A phenylalanine on one strand of the target, a WYL domain-containing protein from Bacillales, lies amid tyrosine, leucine and several basic residues at the site where this nanobody (VHH) is modelled to sit. All structures and outcomes here are computed by a model, and none is measured in an experiment.

Target sequence: MSPVNIEKYVGRKAEIIYQDSKGNFTKRRVSVYSVRDGQVRVLDWGKKSFRTLKEERILSALPFVGRTG

Starting nanobody: QVQLQESGGGLVQAGDSLRLSCAASGRTFSTYVMGWFRQAPGKEREFVAGISSDGGITHYADFVKGRFTISRDNVKNTVYLQMNSLKPEDTAVYYCAADGGSRYSPGAEYSAYWGQGTQVTVSS

In silico complex, binder last:
């Protein structure tokens, strides 16, 4: 279980630190659509695409209130 | 897996309205987050609008400024983009996208499915 409560960001924007499968840390600006069964469905603003992320790989989350596009 | 087919693009005048449709084939449309992206010539693809699987959460890019509305019909497996007050700056290829927690990629995150795009051209 991730120590981050990403569920409070459903319907909101967040800046997260995400660890990919290669162990690299990436900072991502996302809009969170849902959290279910360990999966977090987001709009990733940097990648300009929807992504489904593993909740356990989200290492931090902060509110993001800036412009994204 | 899902296949997406956009329709409804065309040539219109500034100030006109246009409705885009994206028909999805596949068993689990109602589980998908759906959305629209666009790409103008010489520019990077950009997000336009997104809608949660049950329709309860929508999000729009700032440039939309209330002119576009995303909606979905989970019986017809279709997502819509109603575009009002169109401007020449809205000229682009519009792409439908879906993410339903599809198959794992080797990168440990799931990628979206994409349609082929429909051209919208707004003349001044």
């Amino acid at each position: 279980m991730s120590p981050v409560n990403i569920e409070k960001y459903v319907g909101r924007k967040a800046e997260i630190i995400y660890q990919d499968s290669k162990g690299n840390f990436t900072k991502r600006r996302v809009s969170v659509y849902s959290v279910r069964d360990g999966q977090v469905r987001v709009l990733d603003w940097g990648k300009k695409s929807f992504r489904t992320l593993k909740e356990e790989r989200i290492l931090s989350a902060l509110p993001f209130v800036g412009r994204t596009g | 897996q899902v296949q997406l087919q956009e329709s409804g693009g065309g040539l219109v005048q500034a100030g006109d309205s246009l409705r885009l449709s994206c028909a999805a084939s596949g068993r689990t449309f109602s589980t998908y987050v759906m959305g629209w992206f666009r790409q103008a010539p010489g520019k990077e693809r950009e997000f336009v609008a997104g809608i949660s699987s049950d329709g309860g959460i929508t999000h729009y890019a700032d440039f939309v400024k209330g002119r576009f509305t995303i909606s979905r019909d989970n019986v017809k497996n279709t997502v819509y983009l109603q575009m009002n007050s169109l401007k020449p700056e809205d000229t682009a290829v519009y792409y439908c996208a879906a993410d339903g927690g599809s198959r794992y990629s080797p990168g440990a995150e799931y990628s979206a499915y994409w349609g082929q795009g429909t051209q919208v051209t707004v003349s001044s």

Numbering is sequential along each chain, not by an antibody scheme. Substitutions are always in the binder, and each mutant is made from and compared with the working design, the best so far.

What's the binding verdict on Y104->W? Y104, in CDR3, has no steady contact with the target.

Prediction: Unfavorable, with weaker binding. The model cannot place the mutant reliably. The contacts offer no explanation, though a larger ring may disturb the loop.

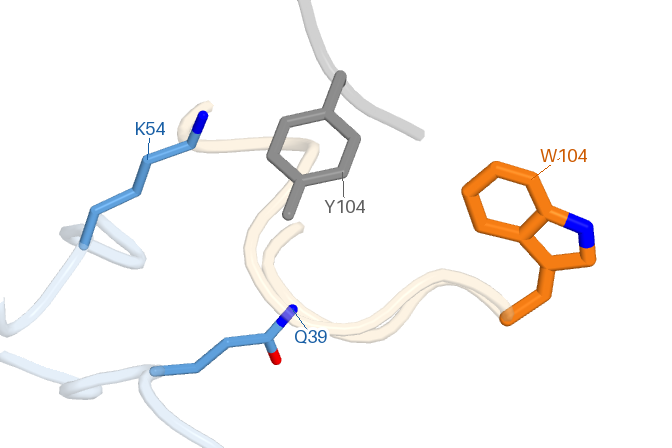
Y104->W near target Q39 and K54, with the old side chain gray, the new one orange and target residues blue. These views use one predicted model apiece and draw its polar contacts as dashes; the description keeps to bonds found in a majority of the models.

Would G50->R + Y110->I be preferred over the working design? G50, in CDR2, grazes target Y33 and F50. Y110, in CDR3, packs on target T52 and shares a backbone hydrogen bond with it.

Prediction: No, the working design binds far better. No dependable pose emerges. Arginine may not fit where glycine sat, but either substitution could be responsible.

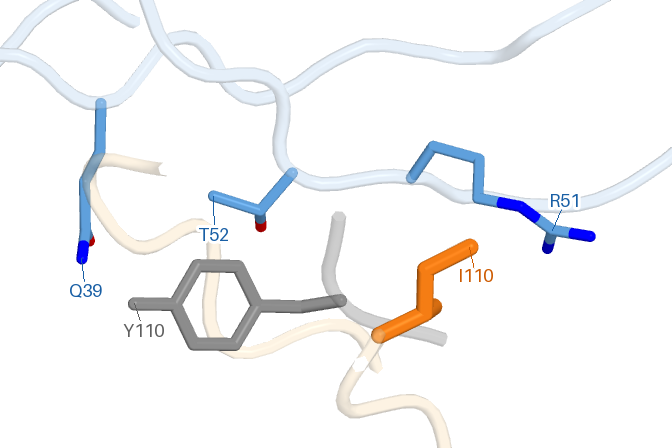
Y110->I with target Q39, R51 and T52.

Does Y104->K + S105->D leave binding intact? Neither of these CDR3 residues touches the target steadily.

Prediction: Yes, and it improves it. K104 still makes no steady contact, D105 brushes target K54, and binder S102 gains a hydrogen bond to target Q39. The charges may reposition the loop, though neither can be credited alone. Both enter the working design.

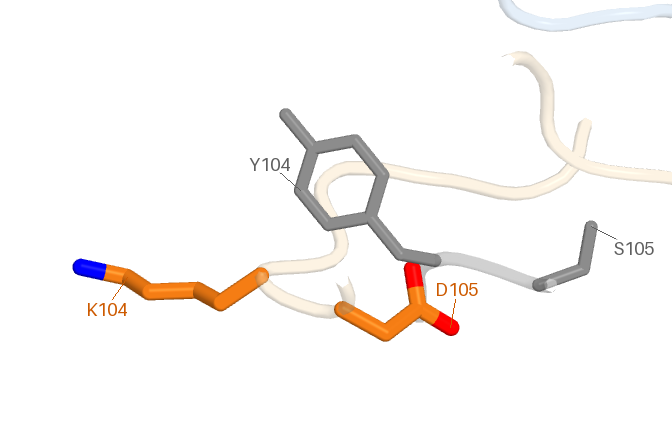
Y104->K + S105->D, with no target residue near enough to be drawn.

What's I57->V + A112->N likely to do to binding? I57, in CDR2, rests on target V10, G11 and Y33, and A112, in CDR3, on target F50.

Prediction: Likely enhance it. V57 keeps only Y33, while N112 still packs on F50 and adds a hydrogen bond to its backbone. The backbone of binder D99 gains a bond to target R41. The S102 bond goes, as do the salt bridges from binder E109 to target R28 and R51. The new bonds may outweigh these losses, and both substitutions are carried forward.

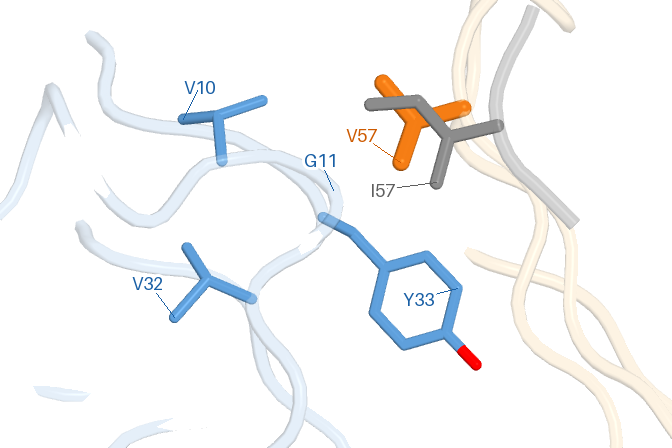
I57->V with target V10, G11, V32 and Y33.

What's the binding verdict on I51->F + R103->W? I51, in CDR2, skims target Y33, and R103, in CDR3, skims target Q39 and K54.

Prediction: Unfavorable, with much weaker binding. F51 stays marginal, while W103 packs on target T52, L53 and K54 and bonds to the T52 backbone. Binder G101 gains a backbone bond to target R41, but D99 loses its own, and N112 loses its bond to target F50. The added bulk may pull CDR3 out of place.

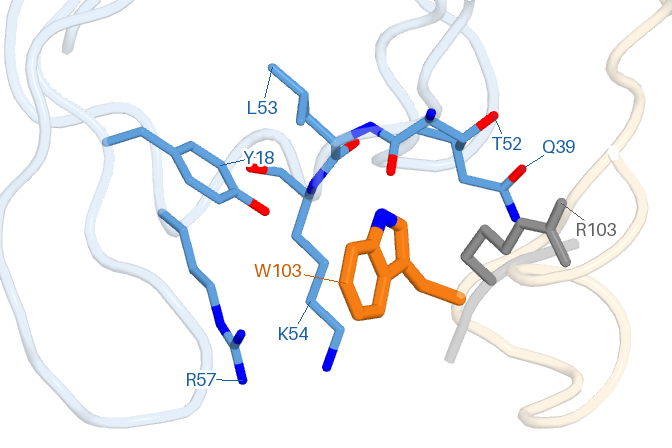
R103->W with target Q39, T52, L53 and K54.

Would G35->L be preferred over the working design? G35, in CDR1, lightly touches target F50.

Prediction: No, the working design binds far better. The mutant finds no reliable placement. Having no side chain, glycine probably leaves room for the F50 ring, room that leucine would fill.

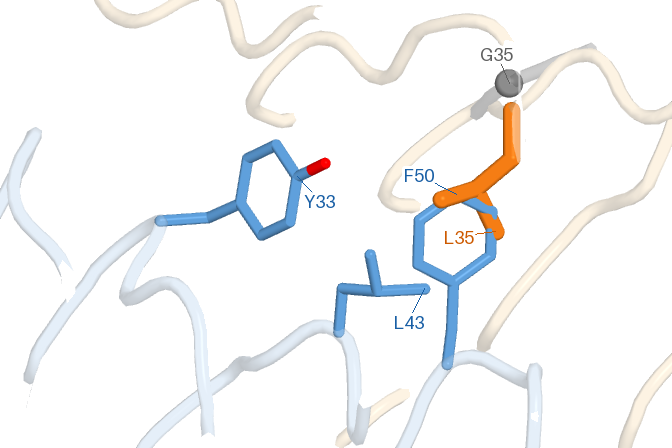
G35->L with target Y33, L43 and F50.

Does G101->I leave binding intact? G101, in CDR3, makes slight contact with target Q39, R41 and T52.

Prediction: Yes, essentially untouched. I101 packs on R41, but the D99 backbone bond to R41 disappears, along with contacts from binder R45 to the target K48 backbone and binder P106 to target K54. Gain and losses may cancel, and G101 stays.

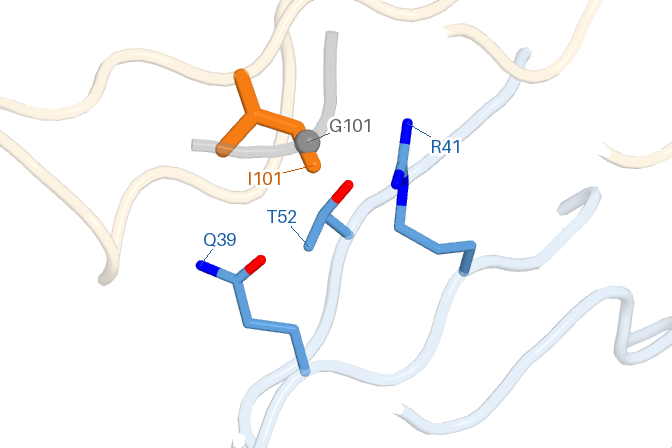
G101->I with target Q39, R41 and T52.

What's V57->T likely to do to binding? V57 lies against target Y33.

Prediction: Likely diminish it. T57 packs on target V10 as well as Y33, and binder R45 loses its bond to target K48. Threonine has nearly valine's shape, so its hydroxyl may be a poor match for this largely nonpolar patch.

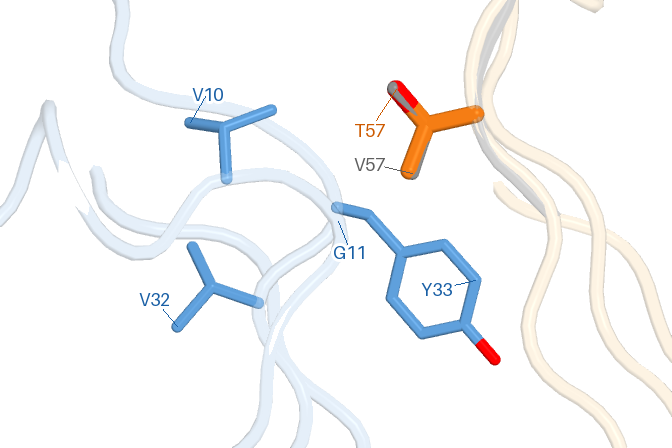
V57->T with target V10, G11, V32 and Y33.

What's the binding verdict on G50->N? Binder G50 sits just within reach of target Y33 and F50.

Prediction: Unfavorable, with much weaker binding. The model settles on no trustworthy pose. Even a modest side chain seems to be too much here, which could also account for the earlier mutant containing G50->R.

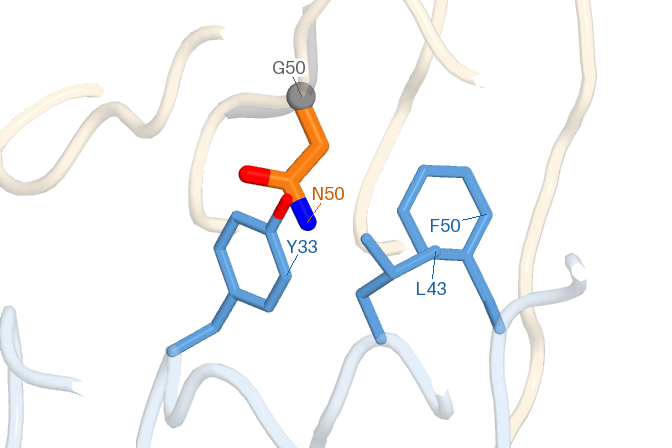
G50->N with target Y33, L43 and F50.

Would D105->P + N112->S be preferred over the working design? D105 now hydrogen-bonds to target S21, and N112 both packs on target F50 and bonds to its backbone.

Prediction: No, the working design binds better. P105 has no steady contact, and S112 keeps the bond but not the packing. Binder P106 leaves target K54, although E109 regains its salt bridge to target R28. Either the lost S21 bond or the reduced packing could explain the decline.

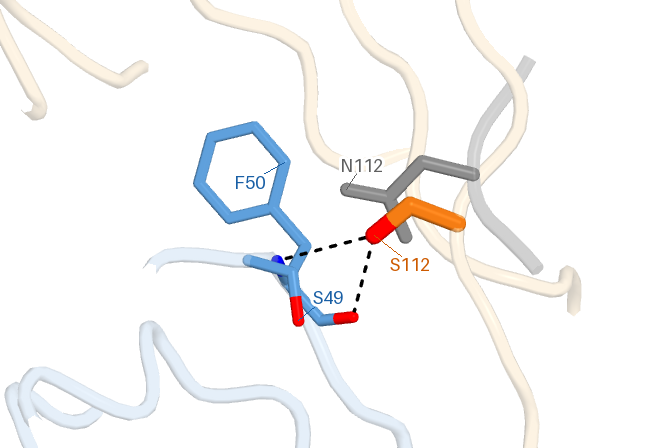
N112->S with target S49 and F50.

Does G100->W + N112->M leave binding intact? G100, in CDR3, grazes target R41, while N112 holds target F50 by ring and backbone.

Prediction: No, it impairs binding severely. No credible pose results. Tryptophan may crowd the loop, and methionine cannot make asparagine's side-chain hydrogen bond, but the two effects cannot be separated.

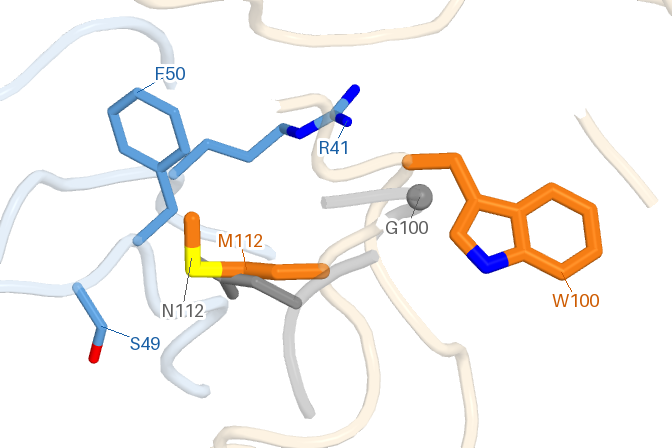
G100->W + N112->M with target R41, S49 and F50.

What's V33->M likely to do to binding? Binder V33, in CDR1, nestles against target Y33, R41 and F50.

Prediction: Likely diminish it. M33 keeps all three and reaches target V42, but binder A97 loses its packing on F50. The longer chain may nudge apart surfaces that valine lets close.

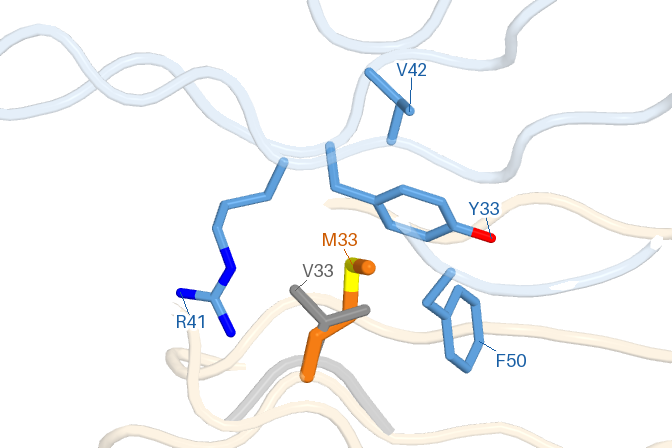
V33->M with target Y33, R41, V42 and F50.

What's the binding verdict on D99->W + G101->S? D99, in CDR3, forms a salt bridge and a backbone hydrogen bond with target R41, packs on target F50 and bonds to target T52. G101 only skims target Q39, R41 and T52.

Prediction: Unfavorable, with much weaker binding. The complex cannot be modelled with confidence. Since position 101 tolerates isoleucine, replacing the well-connected aspartate is the likelier cause, though it is not tested alone.

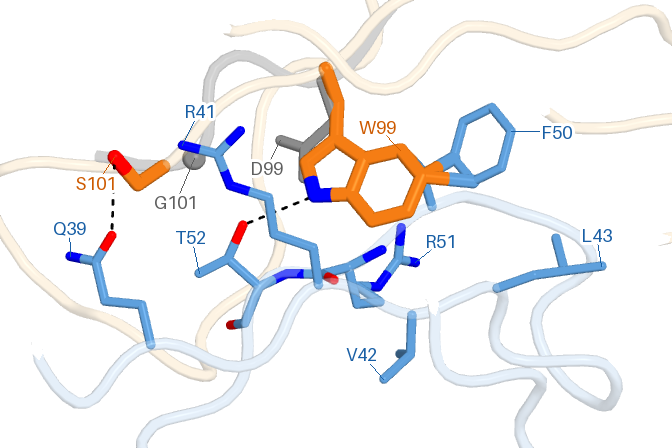
D99->W + G101->S with target Q39, R41, F50 and T52.

Would S52->L + N112->M be preferred over the working design? Binder S52, in CDR2, packs on target Y33, and N112 makes its two contacts with target F50.

Prediction: No, the working design binds far better. The placement is again uncertain. Both mutants containing M112 fare badly, which makes it a suspect, but leucine could also crowd Y33.

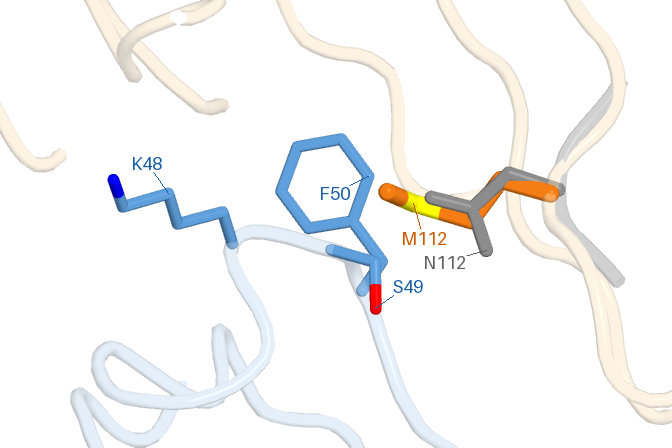
N112->M with target K48, S49 and F50.

Does G101->A + Y110->S leave binding intact? G101 lies at the edge of target Q39, R41 and T52, and Y110 by now only brushes target R51 and T52.

Prediction: Yes, essentially untouched. A101 grazes target R41, and S110 grazes target F50 and R51. The tyrosine ring appears dispensable at this stage, but with no gain, neither substitution is kept.

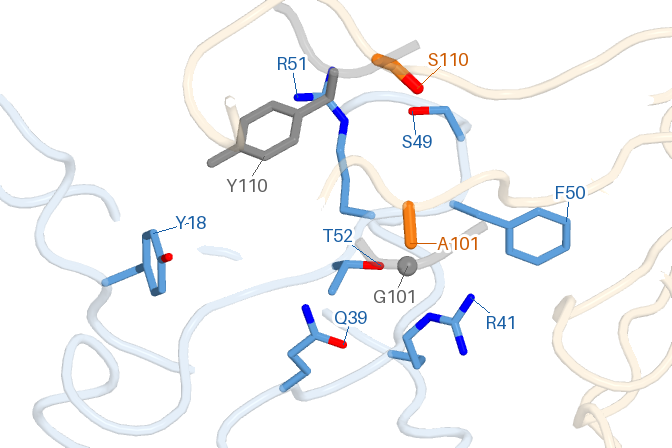
G101->A + Y110->S with target R41, F50, R51 and T52.

What's Y110->D likely to do to binding? Y110 has only light contact with target R51 and T52.

Prediction: Likely enhance it. D110 just reaches R51, and binder R45 loses its bond to target K48. No new salt bridge appears, so the contacts do not explain the gain, although a negative charge may suit this basic surface. The substitution is kept.

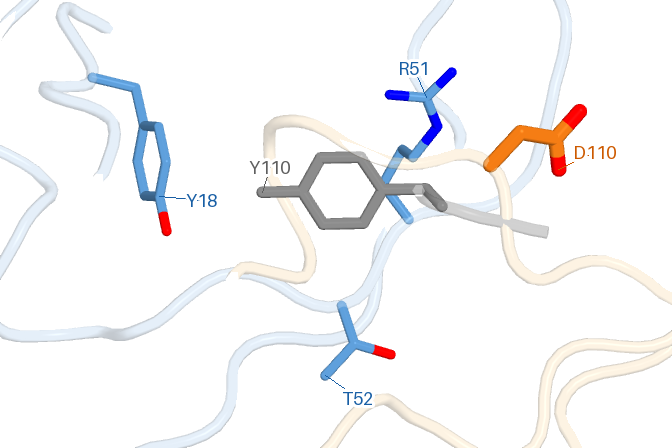
Y110->D with target Y18, R51 and T52.

That mutant is the best design overall. It carries I57->V + Y104->K + S105->D + Y110->D + A112->N and is predicted to bind far better than the starting nanobody, with a confidently modelled interface.

Final nanobody: QVQLQESGGGLVQAGDSLRLSCAASGRTFSTYVMGWFRQAPGKEREFVAGISSDGGVTHYADFVKGRFTISRDNVKNTVYLQMNSLKPEDTAVYYCAADGGSRKDPGAEDSNYWGQGTQVTVSS

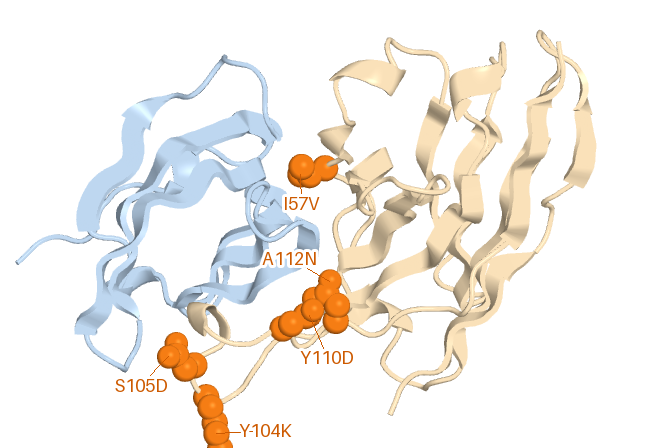
The final complex, with the target pale blue, the binder pale orange and side chains that differ from the start as orange spheres.

The predictions favor a close fit around target F50 and Y33. Binder V33, F37, F47 and A97 supply nonpolar packing on F50, while compact V33, S52 and V57 join H59 against Y33. Positions 35 and 50 appear to need glycine, and valine does better than methionine at 33 or threonine at 57.

Around this core, the predictions favor well-placed polar and acidic side chains. Binder D99 links target R41 and T52, N112 bonds to the F50 backbone, and framework E44 and D62 pair with target K48 and K13. Aspartate at 110 beats tyrosine. The K104 and D105 pair is also favored, with D105 bonding to target S21 despite lying near the like charge of target D20.

The main thing to avoid is bulk in tight places. Position 101 tolerates a larger side chain, but every mutant that introduces tryptophan is predicted to bind less well, and extra contacts are no guarantee of improvement when they displace existing ones.